# Designing a minibinder for ribosomal protein uL29

The target is large ribosomal subunit protein uL29 from unclassified Cyanobacteriota.

Target sequence: MKKFSELAGLSNDELVKQRDEAYKALYEARFKRAVHQLNDTSVFRRNKHLIAQVETVLSRRQQEAVAAAQPQESH

Starting binder, 91 residues: MSEAEERRRRALYRGYAAVMILQLEEAGIPDSPEGRELERALEALEASGGDEEAFRRVLEAAKRYLERNPSIARLPRRLMEIGIERAEEAL

This is the structural model for those sequences.
Amino acid sequence: MKKFSELAGLSNDELVKQRDEAYKALYEARFKRAVHQLNDTSVFRRNKHLIAQVETVLSRRQQEAVAAAQPQESH
Amino acid sequence: MSEAEERRRRALYRGYAAVMILQLEEAGIPDSPEGRELERALEALEASGGDEEAFRRVLEAAKRYLERNPSIARLPRRLMEIGIERAEEAL
């Protein structure tokens, strides 16, 4: 599992790809559990965490872009 | 197709449907014509014990649901898309 700092250094395109791989891993895990073949349940937490990290980086970048277009004094 | 293979295929279709139901439960069942159609198709699949034609109707209803409801949250949408793709490869 990647550290948050490693994700924060990736491009938006790379972040989207990481998120999609995590979605695929979540799907596989859900399917394996439904057919009683899942041995390692930590896959749910790891991939949900990765998705949350990616969303955090993308959201911060979007907020920073909006703030740069509309600079506001925060006092 | 042998009776044993048919039983295996029916179980597989019900497995795909079970995962789809989990995704709909996490997203909330939408109050839309496409959402109700999908819910009915899922009920019909279960009632048939995993009939292949009932399963094909589930996949078509799921595609319409996704097409006609673009505001669905990204996670359930993507998982449903993956599930549909995998299910069609299995047919």

All structures and binding outcomes here are computed predictions, and none has been tested by experiment.

## Helices 1 and 4 along the target's aromatic residues

Binder Y16, in helix 1, packs against target F31. How does Y16K affect complex formation?

Prediction: Complex formation is strongly disfavoured relative to the parent, the best design so far, which is kept until a candidate beats it. No reliable bound structure emerges. A flexible, charged lysine probably covers F31 less well than a ring.

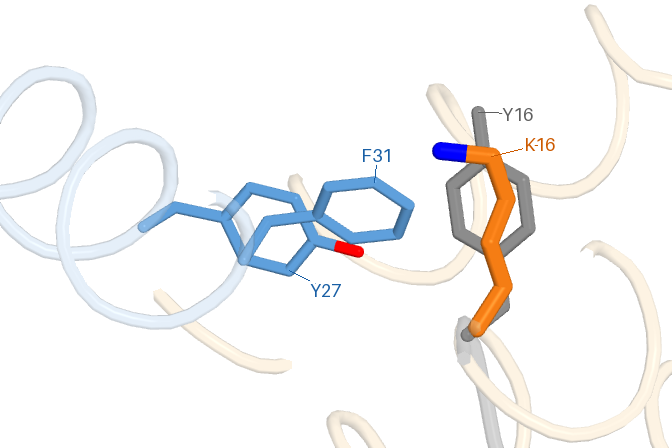
Y16K, laid onto the parent's pose near target Y27 and F31, with the old side chain gray, the new one orange and target residues blue. These views use one predicted model apiece and draw its polar contacts as dashes; only those that persist from model to model count as bonds in the text.

In binder helix 4, L79 packs against target Y23, Y27 and R30, G83 grazes Y27, and R86 forms a salt bridge with E28. Weaker or stronger: the binder with L79D/G83Y/R86Y?

Prediction: Much weaker, with no dependable placement on the target. Burying an aspartate among aromatic rings could be costly, but the three mutations cannot be judged separately.

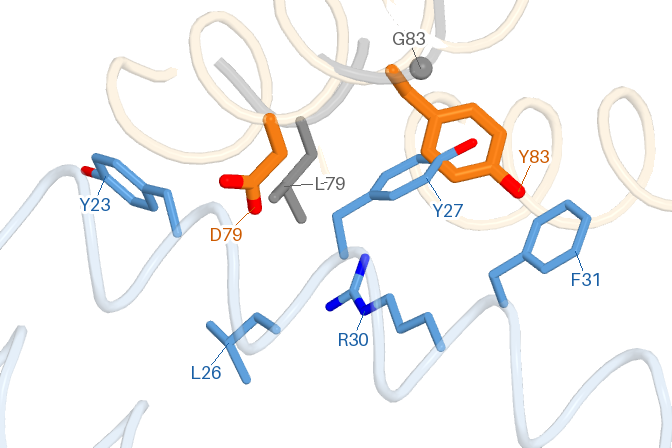
L79D and G83Y, laid onto the parent's pose near target Y23, Y27 and R30.

Binder R78, in helix 4, pairs with target D20 and lies against Y23. Does R78N help or hurt?

Prediction: It hurts greatly, leaving the pose uncertain. Asparagine is short and neutral, so it probably cannot replace both the charge pairing and the packing of arginine.

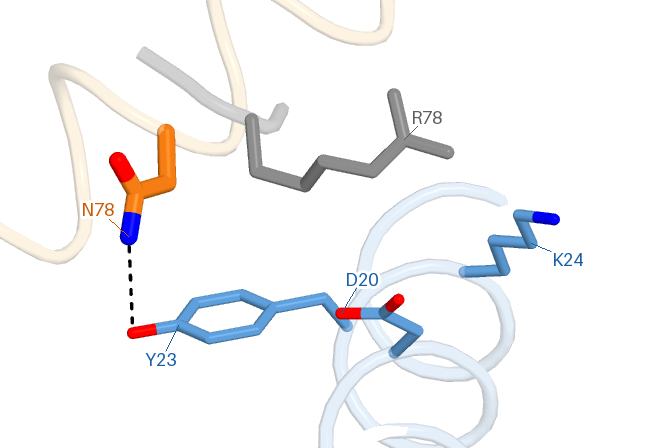
R78N with target D20, Y23 and K24.

Binder R86 pairs with target E28. What does R86A do to complex formation?

Prediction: Complex formation is disfavoured. A86 makes no steady target contact, and the lost salt bridge is the likely cost.

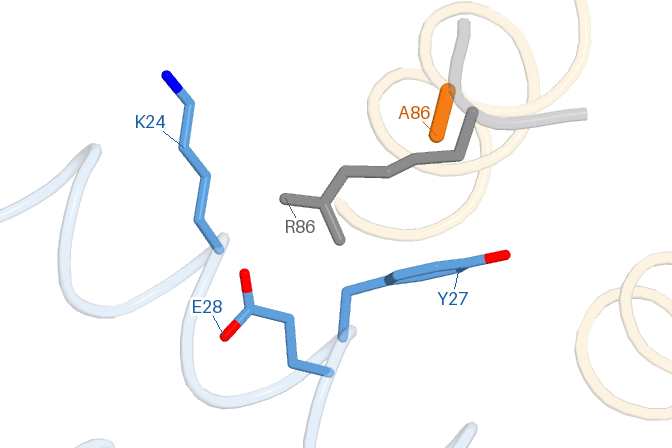
R86A with target K24, Y27 and E28.

Binder E26, in helix 1, forms a salt bridge with target R30. Is the binder weaker or stronger with E26D?

Prediction: Neither, so the parent stays. D26 keeps the bridge, suggesting that either acid can reach R30.

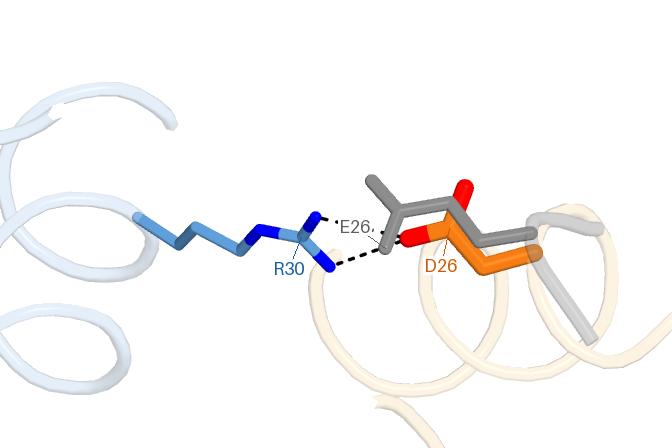
E26D with target R30.

## Helix 1 around target F31

Binder G15 only brushes target F31. Does G15Y help or hurt?

Prediction: It hurts greatly, and no convincing complex forms in the model. A bulky ring may not fit where the helix runs close to the target.

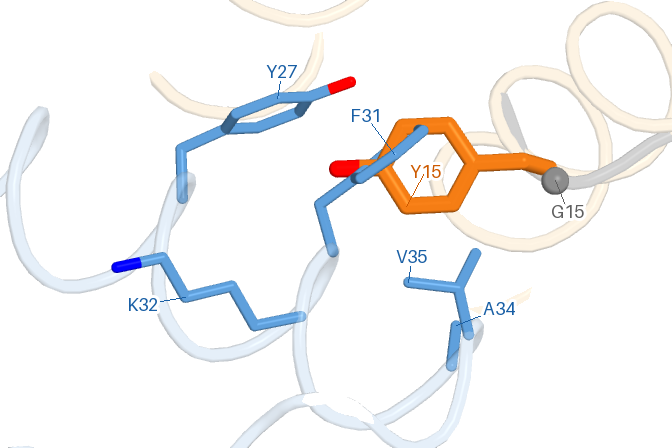
G15Y, laid onto the parent's pose near target F31, A34 and V35.

Binder Y16 rests on target F31. How does Y16L affect complex formation?

Prediction: Complex formation is strongly disfavoured, with no reliable pose. Hydrophobicity alone seems insufficient here, and a flat ring may matter.

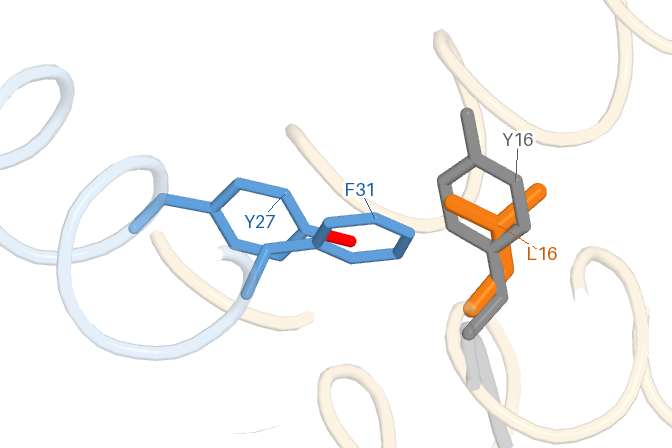
Y16L, laid onto the parent's pose near target Y27 and F31.

Binder Y16 contacts target F31, Q23 in helix 1 skims Y27 and R30, and L79 packs against Y23, Y27 and R30. Weaker or stronger: the binder with Y16F/Q23E/L79V?

Prediction: Much weaker, and the binding mode is unresolved. The candidate removes a hydroxyl, adds a charge and shortens a packing side chain together, so the cause is unclear.

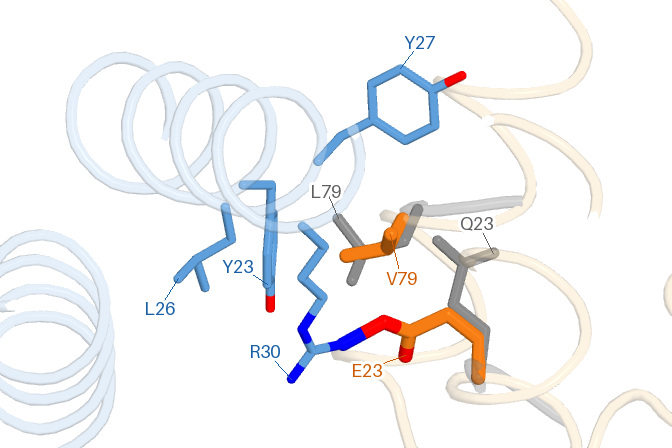
L79V and Q23E with target Y23, Y27 and R30.

Binder Y16 lies against target F31. Does Y16H help or hurt?

Prediction: It helps, and this candidate becomes the parent. H16 packs against both F31 and Y27 and hydrogen-bonds to Y27, while binder R86 also comes to rest on Y27. A compact ring with polar nitrogens probably suits this spot by combining flat packing with a hydrogen bond, a combination that lysine and leucine cannot match.

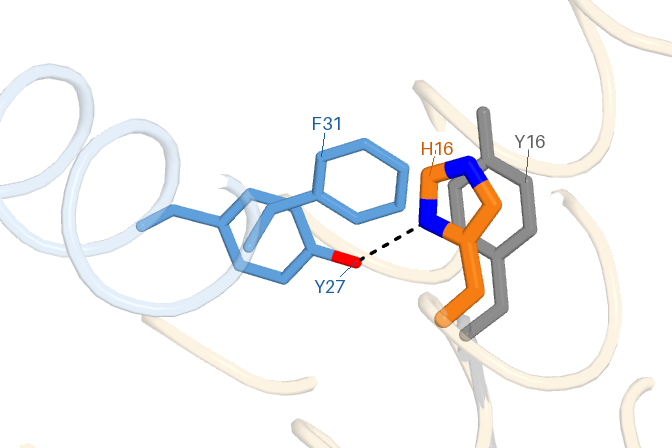
Y16H with target Y27 and F31.

## The arginines of helix 4

Binder R74 packs against target Y23 and pairs with E55, though it sits near the like charge of R19. Binder R78 contacts D20 and Y23, and R86 contacts Y27 and E28. What does R74I/R78N/R86L do to complex formation?

Prediction: Complex formation is strongly disfavoured. All three salt bridges vanish. I74 hardly reaches Y23, N78 packs against and hydrogen-bonds to it, L86 stays on Y27, and binder L79 adds target L26. These contacts apparently cannot replace the charge pairs. R78N is damaging alone in the starting design and may explain much of the loss.

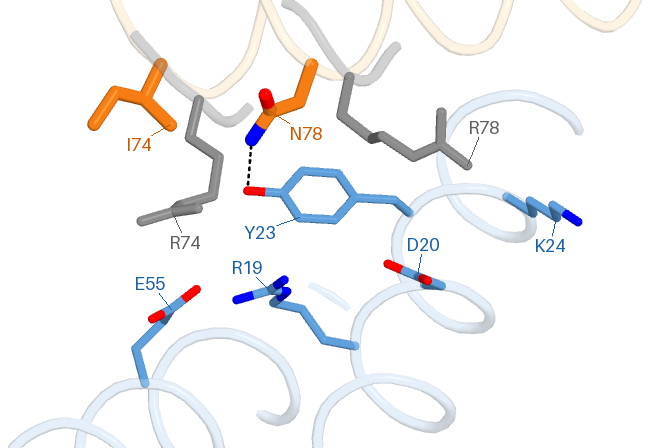
R78N and R74I with target R19, D20, Y23 and E55.

Binder R74 contacts target Y23 and E55, I82 in the same helix packs against Y23, K24 and Y27, and R86 contacts Y27 and E28. Is the binder weaker or stronger with R74Y/I82V/R86N?

Prediction: Much weaker, without a trustworthy pose. Losing two positive charges and trimming a packing residue could each contribute.

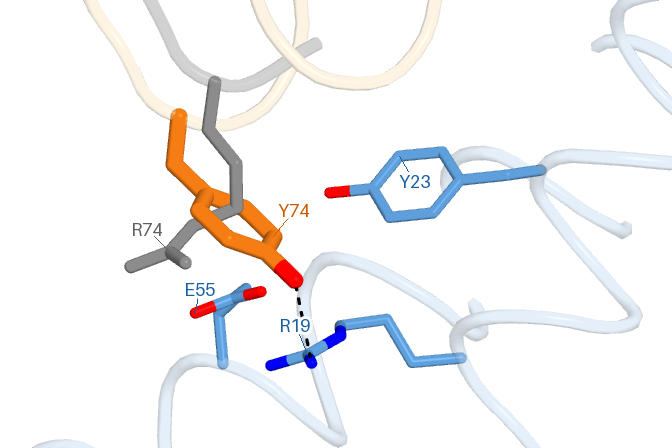
R74Y with target R19, Y23 and E55.

## The surface around target R30

Binder V19, in helix 1, packs against target Y27, R30 and F31. Does V19I help or hurt?

Prediction: It hurts greatly. I19 touches the same residues, while binder L79 trades target Y23 for L26. The extra carbon may nudge the helices out of position, though the contacts do not fully explain so large a loss.

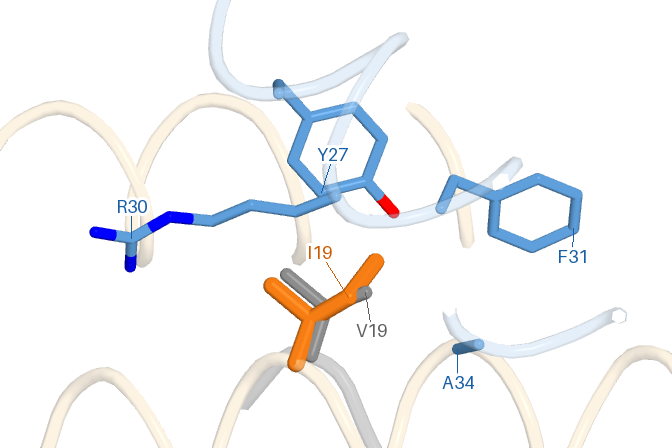
V19I with target Y27, R30 and F31.

Binder L22, in helix 1, makes only glancing contact with target R30 and R33. How does L22E affect complex formation?

Prediction: Complex formation is favoured, and the candidate becomes the parent, with Y16H retained. E22 forms salt bridges with both arginines, and binder L79 gains target L26. An acid likely complements this positive patch better than a hydrophobic side chain.

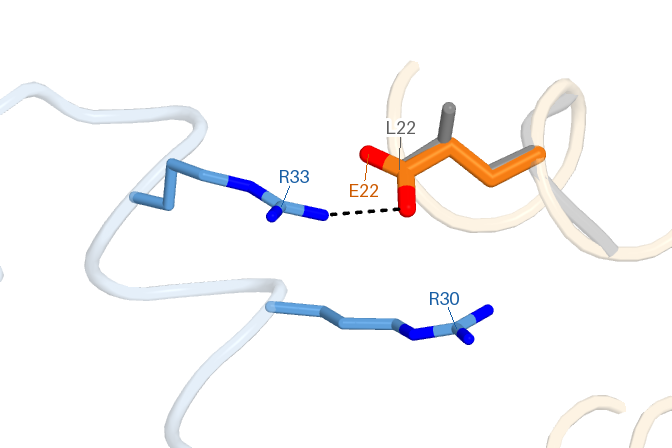
L22E with target R30 and R33.

Binder I29, in a loop, and R68, in helix 3, make no steady target contact, while L75 in helix 4 packs against target Y23. Weaker or stronger: the binder with I29S/R68K/L75E?

Prediction: Stronger, and all three mutations pass into the new parent. E75 stays on Y23 and adds a salt bridge with target K48, although binder L79 loses L26 and R30. S29 and K68 still have no steady target partner. The new bridge is a plausible reason, but no candidate tests L75E alone.

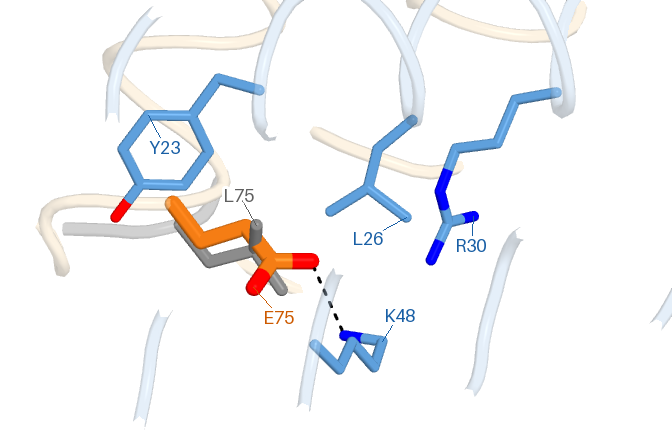
L75E with target Y23, R30 and K48.

Binder E22 pairs with target R30 and R33. Does E22D help or hurt?

Prediction: Neither, and E22 stays. The shorter D22 loses both bridges, but binder E75 now pairs with R30 and L79 regains target L26. These gains may offset the loss.

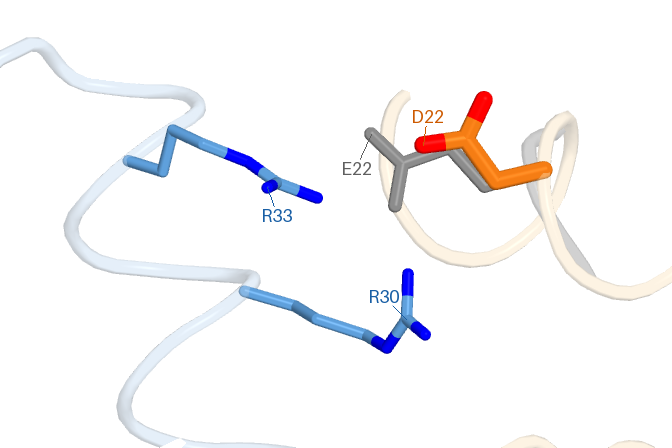
E22D with target R30 and R33.

Binder G15 lightly touches target F31, A34 and V35, H16 packs against Y27 and F31 with a hydrogen bond to Y27, and L79 lies on Y23 and Y27. What does G15Q/H16S/L79A do to complex formation?

Prediction: Complex formation is disfavoured. Q15 hydrogen-bonds to the F31 backbone and packs against F31 and V35, but S16 and A79 scarcely reach the target. Target R30 loses binder E22 and gains Q23 and E75. The packing lost at 16 and 79 may outweigh the gains, though the individual effects are unknown.

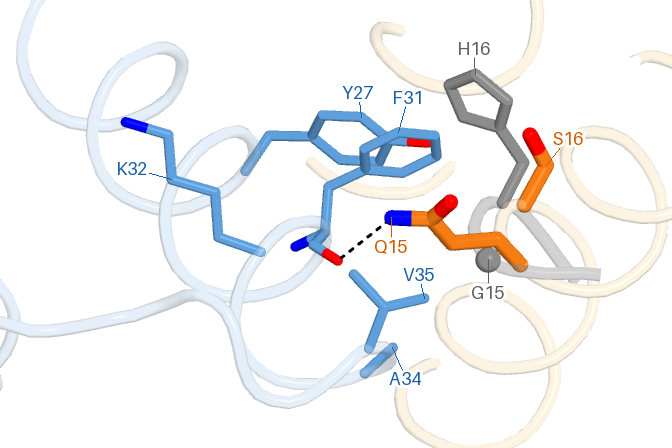
G15Q and H16S with target Y27, F31 and V35.

Binder V19 sits against target Y27, R30 and F31. Is the binder weaker or stronger with V19L?

Prediction: Weaker. L19 keeps those partners, binder E75 pairs with R30, and binder L79 gains L26 and R30 but leaves Y23. Since V19I also pulls L79 off Y23, a larger residue at 19 probably disturbs the fit.

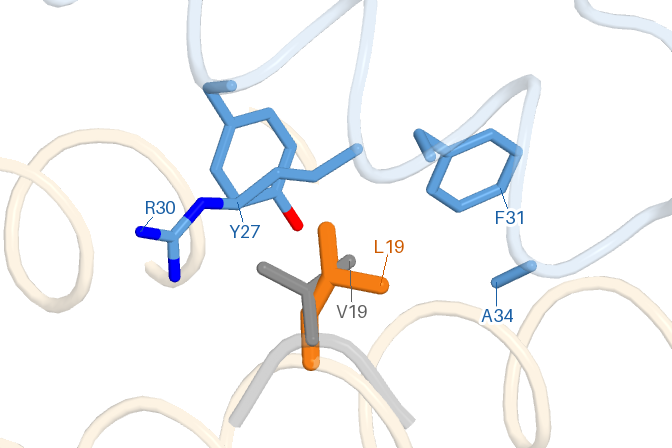
V19L with target Y27, R30 and F31.

## What uL29 wants from a binder

The best design carries Y16H/L22E/I29S/R68K/L75E. It is predicted to bind far better than the starting design, with a confidently modelled interface.

Final sequence: MSEAEERRRRALYRGHAAVMIEQLEEAGSPDSPEGRELERALEALEASGGDEEAFRRVLEAAKRYLEKNPSIAREPRRLMEIGIERAEEAL

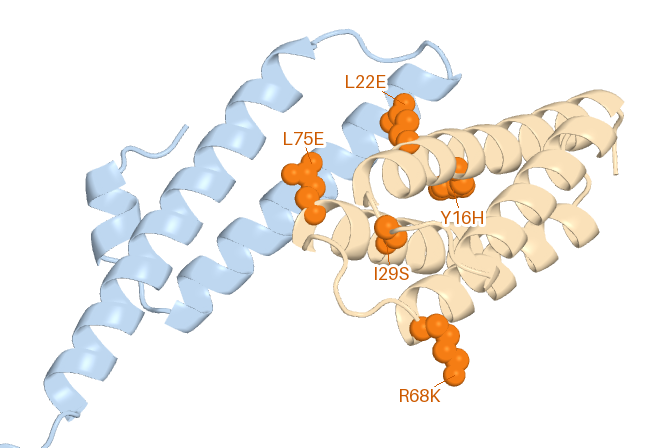
The final complex, with the target pale blue, the binder pale orange and side chains that differ from the start as orange spheres.

The predictions favor close packing of binder helices 1 and 4 over target Y23, Y27 and F31. In helix 1, L12 covers F31, histidine is the best residue tried at 16, and valine fits 19 better than its larger relatives. In helix 4, hydrophobic L79 and I82 cover Y23 and Y27, although both are changed only in combination with other mutations.

Around this core, the predictions favor complementary charges: an acid at binder 22 near target R30 and R33, glutamate at 75 for K48, and arginines at 74 and 78 for E55 and D20. The evidence is most direct at 22 and 78. Binder R86 is preferred to alanine in the starting design, though it is not among the final design's main contacts, and either acid serves at 26.

The predictions argue against tyrosine at binder 15, lysine or leucine at 16, extra bulk at 19, and stripping the arginines from helix 4.